# Design review: an antibody Fv against a RelE/StbE family toxin

The target is a bacterial mRNA interferase toxin of the RelE/StbE family, from a type II toxin-antitoxin system.

Target sequence: MKKSLSRIDYSKGFNKQLKKAPLSIKIALRQRLGLFIADQFHPQLNNHTLTGKYKGYRSINITGDWRAIYSEEKDAVIFELLGTHSQLYK

Starting Fv, numbered sequentially along each chain: VH: QVQLVQSGAEVKKPGASVKVSCKASGYTFTDYAMNWVRQAPGQGLEWMGDIDPEDGSTQYDKKFQGRVTMTRDTSISTAYMELSRLRSDDTAVYYCARGSTRLKGIKLLDVWGQGTTVTVSS VL: DIQMTQSPSFLSASVGDRVTITCRASQGIDFFLAWYQQKPEKAPKRLIYAADMLDSGVPSRFSGSGSGTEFTLTISSLQPEDFATYYCQQFASDTPTFGQGTKLEIK

Predicted structure:
């Protein structure tokens, strides 16, 4: 199996949501990904497991009520969704 | 405080092997990958490979595949790099360096050992 | 492998100068780039990760920028202790690679 170029991958859905996101969110996401790379559980990320609809996934805070939802594999993470709390839990 | 302390300088003849140790302290040894990087005199940095201390799995750069063996002893929080069939162009300072994240596939380095000089001469 | 090319290879500057070192990747690496400083006979020290994130304890005169294939390290007001060799490193792939280094000398 060919390994990805990086150990942080983005789903098609995530990329679609990112393309539509306000510039302020694009900037904040990049900064949060930097923190994530340095420390996956940095306090500012509020990294936590999810229940219910997104059981088996984890969430990090971007800014305001924007969240990034990701899944973990052995050697990588896959960012699956990006949106406001209401968009993700509608 | 996170610290990596390496074994002392080595002088070897061509064809021999060298094993460098790297003792970690100040963090959970098995949570972070351990990387090895070398630097020949007057040259830049060259990544050799890494080991996941939790399960012992390794990844080696193609240049060293077949000559390098990376191991660890979790009971004493120590990583090892052994390079065999030494040549004069293996003369270098060998560094251990910790991966900065628990995502061991990310090869970003934060803490480095002091370096171990290995000299290969006839 | 992703090749990392730094320019210049050698730079001489005066205290107080603004210094810029560039690093180019042979293919896109997004923001997965770090900058290291190495003084003679010492291990490298990381200054910047993720292209522009300053490490703790690193003076604010250091900054990084760039994404994709072109990156810069800037020292806004050079100090005598900044004499060193600087390396960029990509961590976008399973096999990290370093630039060849930029030796910075103080006039």
């Amino acid at each position: 199996m060919k390994k990805s170029l990086s150990r942080i991958d983005y789903s098609k859905g995530f990329n679609k949501q990112l393309k539509k996101a306000p510039l302020s969110i694009k900037i904040a996401l990049r900064q949060r990904l930097g923190l994530f790379i340095a420390d996956q559980f940095h306090p500012q990320l509020n990294n936590h497991t999810l229940t219910g609809k997104y059981k088996g996934y984890r969430s990090i805070n971007i800014t305001g009520d924007w969240r990034a939802i990701y899944s973990e594999e052995k050697d990588a993470v896959i960012f699956e969704l990006l949106g406001t709390h209401s968009q993700l839990y509608k | 405080q996170v610290q990596l302390v390496q074994s002392g300088a080595e002088v070897k003849k061509p064809g021999a092997s060298v094993k460098v140790s790297c003792k970690a302290s100040g963090y959970t040894f098995t949570d972070y990958a351990m990387n090895w990087v070398r630097q020949a005199p007057g040259q830049g940095l060259e990544w050799m490979g890494d080991i996941d201390p939790e399960d012992g799995s390794t990844q080696y750069d193609k240049k060293f595949q077949g000559r390098v063996t990376m191991t660890r002893d979790t009971s004493i929080s120590t990583a090892y790099m052994e390079l065999s069939r030494l040549r004069s162009d293996d003369t270098a300072v060998y560094y251990c360096a910790r991966g900065s994240t628990r995502l061991k596939g990310i090869k970003l380095l934060d803490v480095w050992g002091q370096g171990t000089t290995v000299t290969v001469s006839s | 492998d992703i090749q990392m090319t730094q320019s210049p290879s050698f730079l001489s500057a005066s205290v107080g100068d603004r210094v810029t070192i560039t690093c180019r990747a042979s293919q896109g690496i997004d923001f997965f780039l770090a900058w290291y400083q190495q003084k003679p006979e010492k291990a490298p020290k990381r200054l910047i990760y993720a292209a522009d994130m300053l490490d703790s304890g690193v003076p604010s005169r250091f900054s990084g920028s760039g994404s994709g294939t072109e990156f810069t390290l800037t020292i806004s007001s050079l100090q005598p202790e900044d004499f060193a060799t600087y390396y960029c490193q990509q961590f976008a792939s399973d096999t990290p690679t370093f630039g060849q280094g930029t030796k910075l000398e103080i006039k």

All structures and binding outcomes described here are computed predictions, and none comes from an experiment.

## The light-chain loops and target R30 and R7

Trial 1 makes light-chain D52L, and predicted binding is greatly reduced. In the starting design, this CDR-L2 aspartate forms a salt bridge with target R30. Leucine is similar in size but cannot pair with a positive charge, and with it the Fv has no reliable placement on the target. The charge pair is probably an important anchor. The starting design remains the parent, the best design so far, on which the next trial builds.

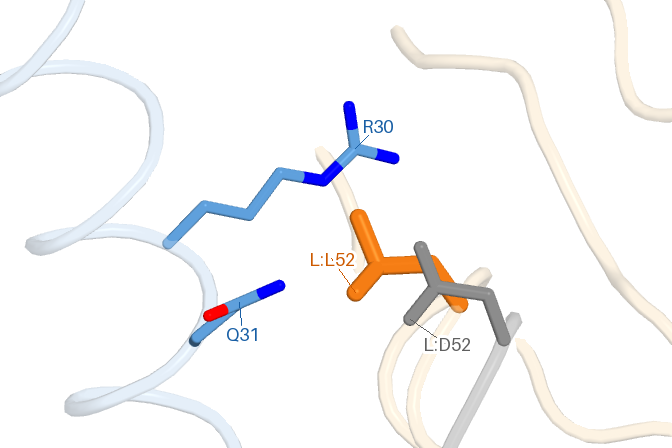
Light-chain D52L beside target R30 and Q31, with the old side chain in gray, the new one in orange and target residues in blue. Here and below, any dashes link polar atoms that lie close in one sampled model; only those that persist from model to model count as bonds in the text.

Trial 2 makes light-chain D94M, and the modelled interaction gets stronger. The CDR-L3 aspartate only grazes target R7, whereas methionine packs against it. Arginine has a long hydrocarbon stem, which a flexible nonpolar side chain may use better than a short acid that forms no salt bridge. Light-chain M53 loses its contact with target L35 in this model, but D94M is carried forward.

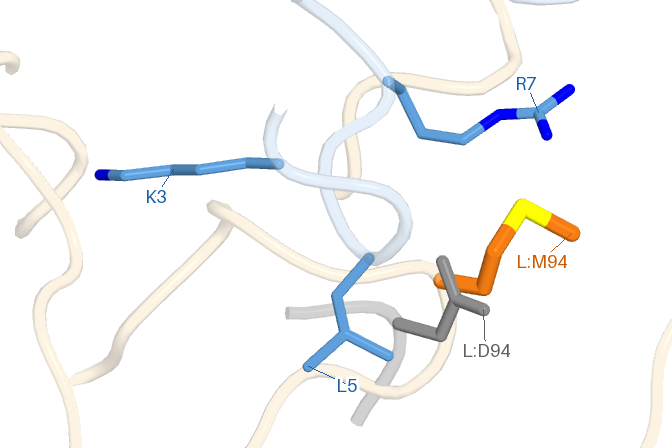
Light-chain D94M with target K3, L5 and R7.

In trial 3, light-chain A50G is disfavored by the calculation. The backbone at this CDR-L2 position hydrogen bonds to target R30 with either residue, and heavy-chain R102 even gains packing against target F41. The contacts do not explain the result, though glycine may loosen the loop. Alanine stays.

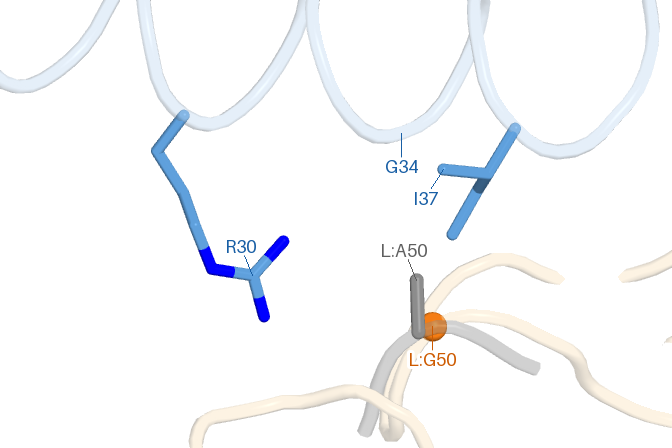
Light-chain A50G with target R30, G34 and I37.

## CDR-H3 and the target surface around A38 and I8

Trial 4, heavy-chain T101G, comes out behind in the prediction. Threonine lightly touches target I37 and A38. With glycine the Fv shifts, and the position brushes target Q40 and F41 instead. Heavy-chain D31 now packs against target F41, and heavy-chain Y32 packs against and hydrogen bonds to target D39. Meanwhile, light-chain F31 loses target L33 and light-chain F32 loses target I8. The new contacts apparently do not repay the cost of the rearrangement, and the parent is kept.

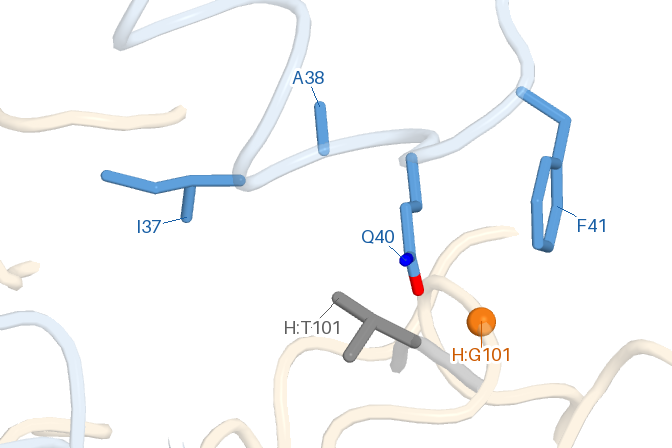
Heavy-chain T101G with target I37, A38, Q40 and F41.

Trial 5 makes heavy-chain G99N/T101G, and predicted binding is improved. In place of threonine's glancing contacts, G101 forms a backbone-to-backbone hydrogen bond with target A38. Its neighbors engage too: heavy-chain S100 hydrogen bonds to the backbone of target A38, while heavy-chain R102 bonds through its backbone to target Q40 and packs against target F41. The light-chain phenylalanines lose the same contacts as in trial 4.

Heavy-chain position 99 has no lasting target contact with either residue, yet G99N is all that separates this design from that of trial 4. Asparagine therefore seems to act indirectly, perhaps by holding the loop in a shape that lets G101 approach the target backbone. Both substitutions enter the parent.

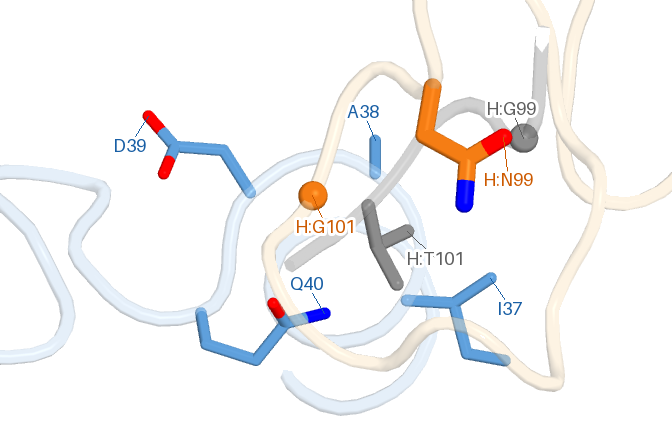
Heavy-chain G99N/T101G with target I37, A38, D39 and Q40.

With heavy-chain I106D in trial 6, the modelled interaction gets much weaker. The parent's isoleucine lies against target R7 and I8, and the aspartate variant yields no dependable bound arrangement. An acid might look like a partner for that arginine, but the site more likely needs nonpolar bulk and penalizes a charge next to target I8. Isoleucine is retained.

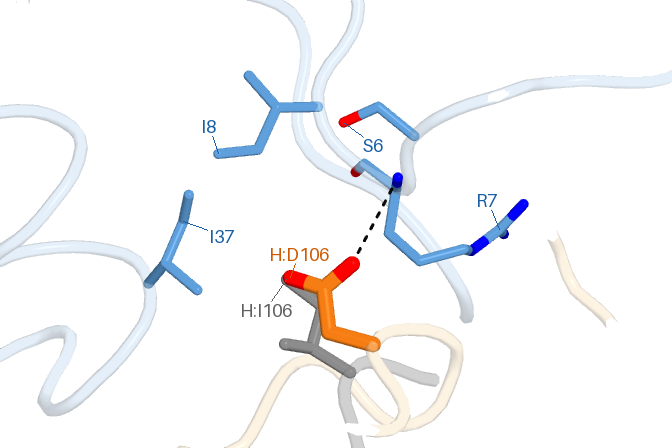
Heavy-chain I106D with target S6, R7, I8 and I37.

Trial 7, heavy-chain G101T, is computed to be unfavorable. Restoring threonine while keeping heavy-chain N99 replaces the backbone bond to target A38 with faint contacts to target F36, I37 and Q40. Heavy-chain R102 and L103 also lose their backbone hydrogen bonds to target Q40, although light-chain F31 regains target L33. Read with trial 4, this shows that neither half of G99N/T101G matches the pair in the prediction, so both stay.

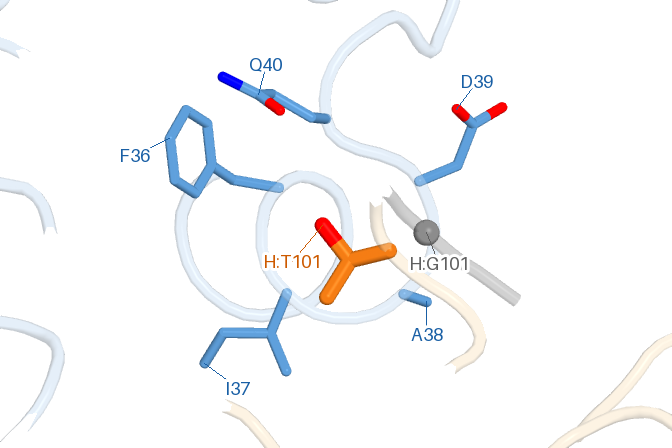
Heavy-chain G101T with target F36, I37, A38, D39 and Q40.

## Packing along the target helix, R30 to A38

In trial 8, light-chain F91R is strongly disfavored by the calculation. This CDR-L3 phenylalanine rests on target I37, and with arginine the complex can no longer be modelled with confidence. The likely cost is exchanging an aromatic face for a charged group that must shed water to sit on a hydrophobic side chain. The substitution is dropped.

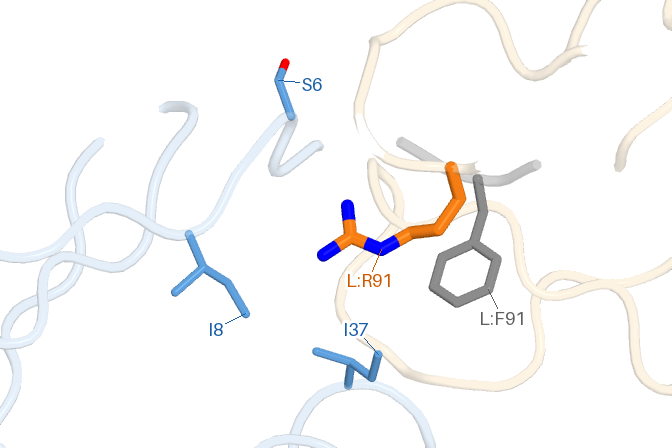
Light-chain F91R with target S6, I8 and I37.

Trial 9 makes light-chain M53T, which comes out far behind in the prediction. In the current parent, the methionine lies along the helix against target Q31, G34 and L35. Threonine keeps no stable contact. Target G34 has no side chain, so covering this patch plausibly takes a reach that a short, branched residue lacks. Methionine stays.

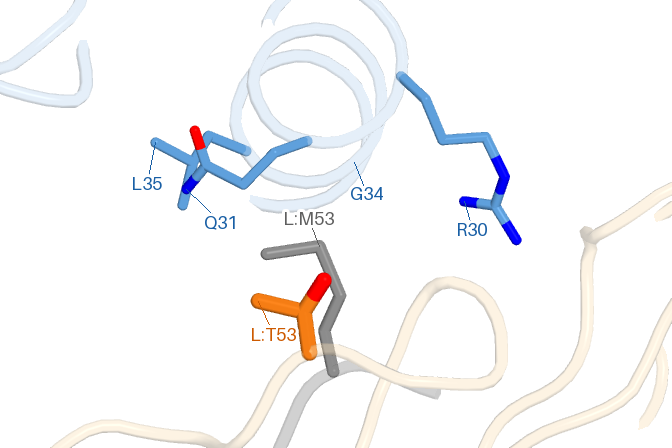
Light-chain M53T with target R30, Q31, G34 and L35.

Heavy-chain L108I, in trial 10, reduces predicted binding. Leucine packs against target I37 and A38, while isoleucine only skims them. Light-chain F31 and F32 recover target L33 and I8, respectively, but heavy-chain R102 loses its backbone bond to target Q40. The two side chains are isomers, so the difference probably lies in shape: branching closer to the backbone seems to fit less well. The parent keeps leucine.

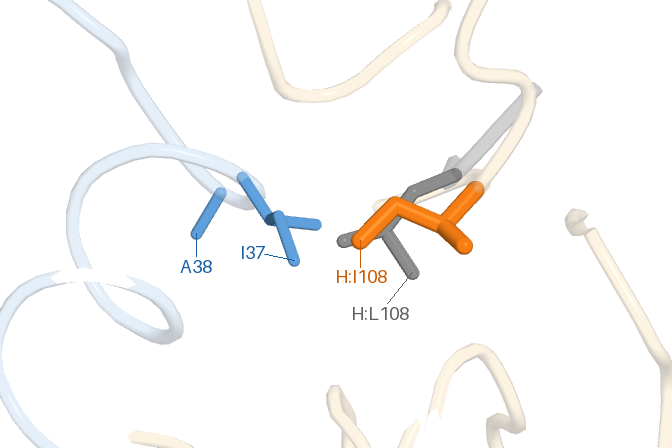
Heavy-chain L108I with target I37 and A38.

Trial 11 combines heavy-chain S100H with light-chain M53D, and the pair is computed to be highly unfavorable. In the parent, the serine hydrogen bonds to the backbone of target A38 and the methionine covers target Q31, G34 and L35. The variant has no trustworthy placement and is set aside. Trial 9 makes the loss of methionine a reasonable suspect, but histidine could also crowd the serine's site, and this trial cannot separate the two.

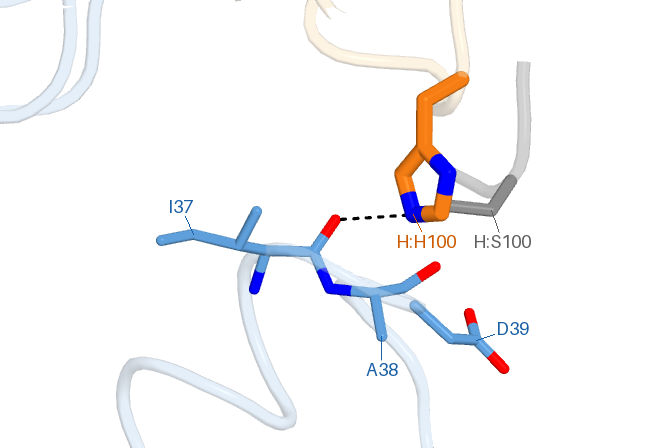
Heavy-chain S100H with target I37, A38 and D39.

With light-chain F31L/A51S in trial 12, the modelled interaction gets weaker. The CDR-L1 phenylalanine spans target R30 and I37, whereas leucine keeps only R30. Light-chain position 51 is in marginal contact with target R30 before and after. Lost packing on target I37 is the visible change and a plausible cause, although neither substitution is tested alone. Neither is kept.

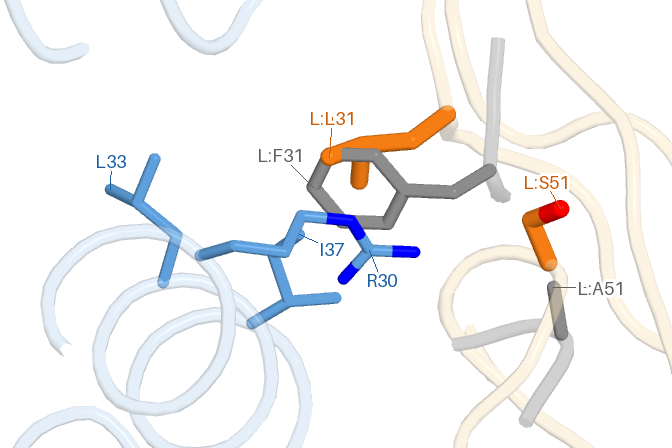
Light-chain F31L/A51S with target R30, L33 and I37.

## CDR-H2 and the CDR-H3 backbone

Trial 13, heavy-chain D52N, is favored by the calculation. This CDR-H2 residue is distinct from the light-chain D52 of trial 1, and it makes no persistent target contact as either aspartate or asparagine. Elsewhere, light-chain F31 regains its packing against target L33. The contacts offer no direct explanation, though removing a charge while keeping the shape might affect nearby loops. The variant becomes the parent.

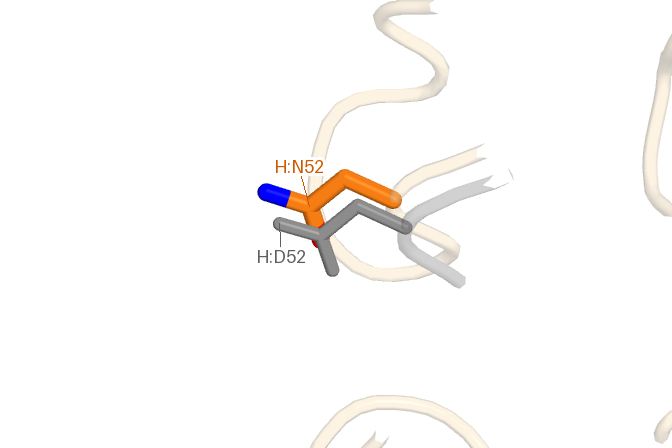
Heavy-chain D52N, with no target residue near enough to be drawn.

Trial 14 makes heavy-chain G101V, and predicted binding is sharply reduced. Valine packs against target I37 and A38, but glycine's backbone bond to that alanine disappears and the Fv shifts. Heavy-chain R102 and L103 lose their backbone bonds to target Q40, and heavy-chain I106 comes away from target R7. As with threonine in trial 7, a branched side chain seems to obstruct the close backbone approach available when heavy-chain N99 is present. Glycine stays.

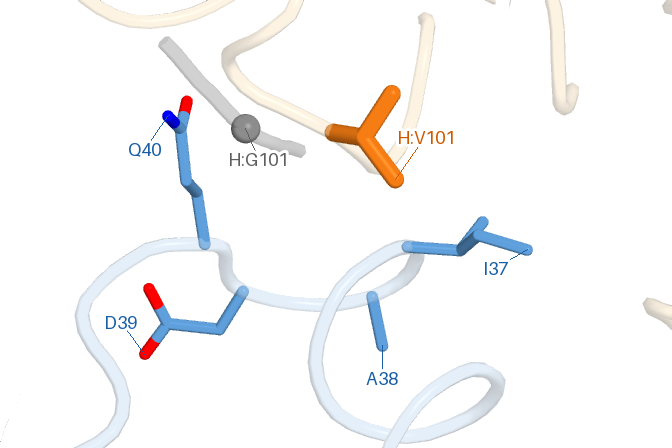
Heavy-chain G101V with target I37, A38, D39 and Q40.

In trial 15, heavy-chain R102P comes out far behind in the prediction. Proline still packs against target F41 and also lies against target Q40, but the backbone hydrogen bonds from heavy-chain positions 102 and 103 to that glutamine are gone. Proline has no amide hydrogen and restricts backbone angles, and either property could disrupt this bonding. Arginine is retained.

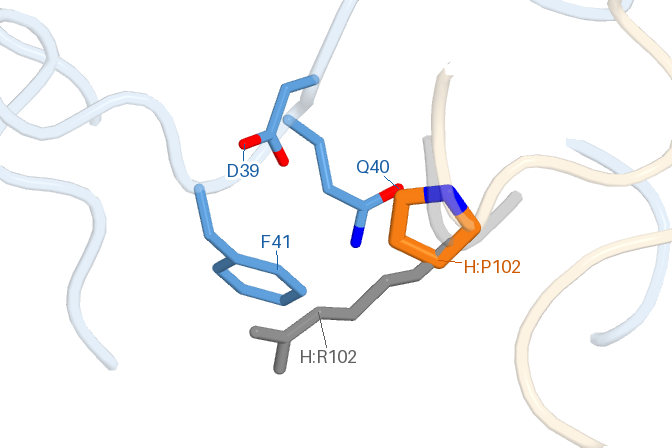
Heavy-chain R102P with target D39, Q40 and F41.

## The CDR3 loops at target S6, A38 and R7

Trial 16 makes light-chain A92M, and predicted binding is essentially unchanged. Alanine forms a backbone-to-backbone hydrogen bond with target S6. Methionine packs against that serine instead, and light-chain S93 gains contact with target L5. The added packing may roughly offset the lost bond, and the parent keeps alanine.

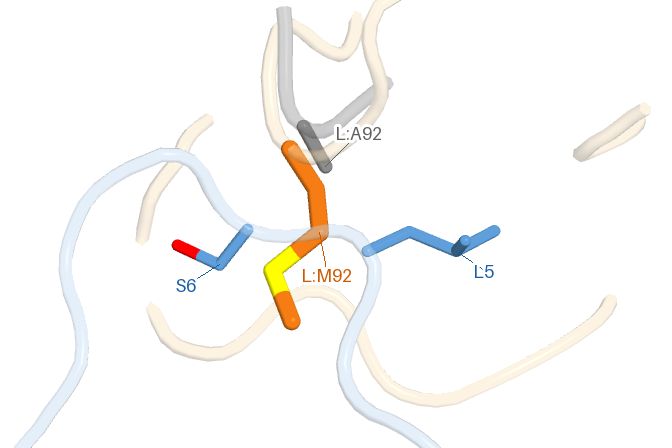
Light-chain A92M with target L5 and S6.

Heavy-chain S100P, in trial 17, is computed to be unfavorable. Serine hydrogen bonds to the backbone of target A38, which proline merely brushes. With no contact changes seen elsewhere, the missing hydroxyl is the simplest explanation, although a stiffer loop could contribute. Serine stays.

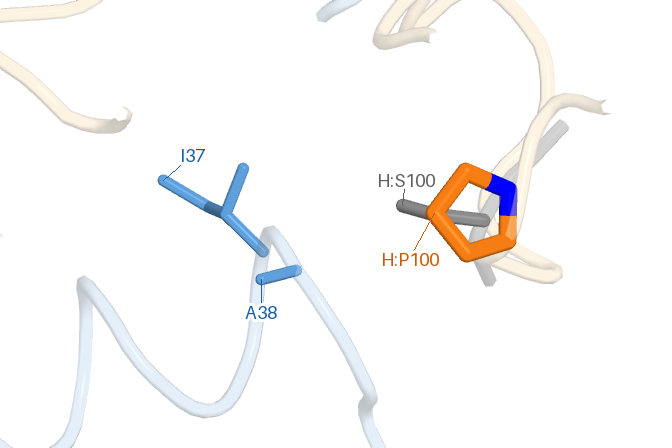
Heavy-chain S100P with target I37 and A38.

Trial 18 makes heavy-chain G105E, and the modelled interaction gets weaker. Glycine sits just within reach of target R7 and D75. Glutamate packs against the arginine but brings its negative charge close to the aspartate. That repulsion probably outweighs both this packing and a new contact between light-chain F32 and target S6. The substitution is not carried forward.

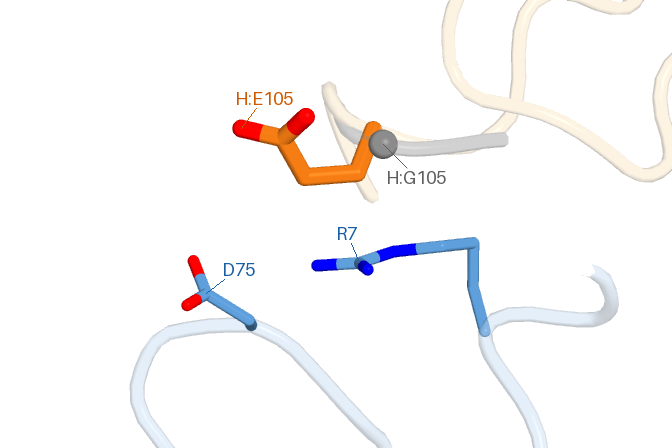
Heavy-chain G105E with target R7 and D75.

## The whole interface

The best design overall is the parent established in trial 13, which carries heavy-chain D52N/G99N/T101G and light-chain D94M. Its predicted binding is greatly improved over the start, and its interface is modelled with moderate confidence.

Final Fv: VH: QVQLVQSGAEVKKPGASVKVSCKASGYTFTDYAMNWVRQAPGQGLEWMGDINPEDGSTQYDKKFQGRVTMTRDTSISTAYMELSRLRSDDTAVYYCARNSGRLKGIKLLDVWGQGTTVTVSS VL: DIQMTQSPSFLSASVGDRVTITCRASQGIDFFLAWYQQKPEKAPKRLIYAADMLDSGVPSRFSGSGSGTEFTLTISSLQPEDFATYYCQQFASMTPTFGQGTKLEIK

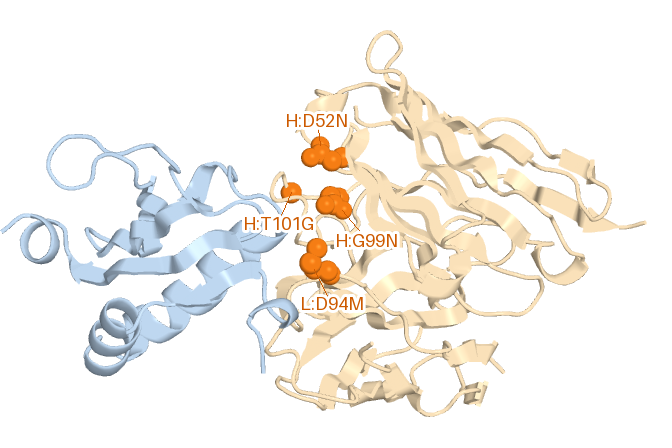
The final complex, with the target in pale blue, the binder in pale orange and the side chains that differ from the start as orange spheres.

The predictions favor a binder that covers the target helix with well-fitted nonpolar side chains. Light-chain F31, F32 and F91 and heavy-chain L108 gather around target I37, light-chain Y49 meets target A38, and the long light-chain M53 reaches across target Q31, G34 and L35. Beside this patch, target R30 is best served by an acid at light-chain position 52. Nonpolar side chains are also favored at target R7 and I8, where heavy-chain I106 covers both and light-chain M94 meets the arginine. Heavy-chain L103 packs against target F36, Q40 and V77, but alternatives there are untested, as they are for light-chain F32 and Y49.

At target A38 and Q40, the calculation favors hydrogen bonds from a closely approaching CDR-H3. In the heavy chain, that means serine at 100, glycine at 101 together with asparagine at 99, and a backbone at 102 and 103 that remains free to bond. Away from the contacts, asparagine is preferred to aspartate at heavy-chain position 52, while at the interface light-chain position 92 accepts either alanine or methionine.

The predictions argue against putting charges in place of the hydrophobic contacts, removing the acid that pairs with target R30, or placing an acid near target D75. They also disfavor trimming light-chain A50 or M53, moving the branch of heavy-chain L108, and introducing proline at heavy-chain 100 or 102 or a branched side chain at 101 once N99 is in place.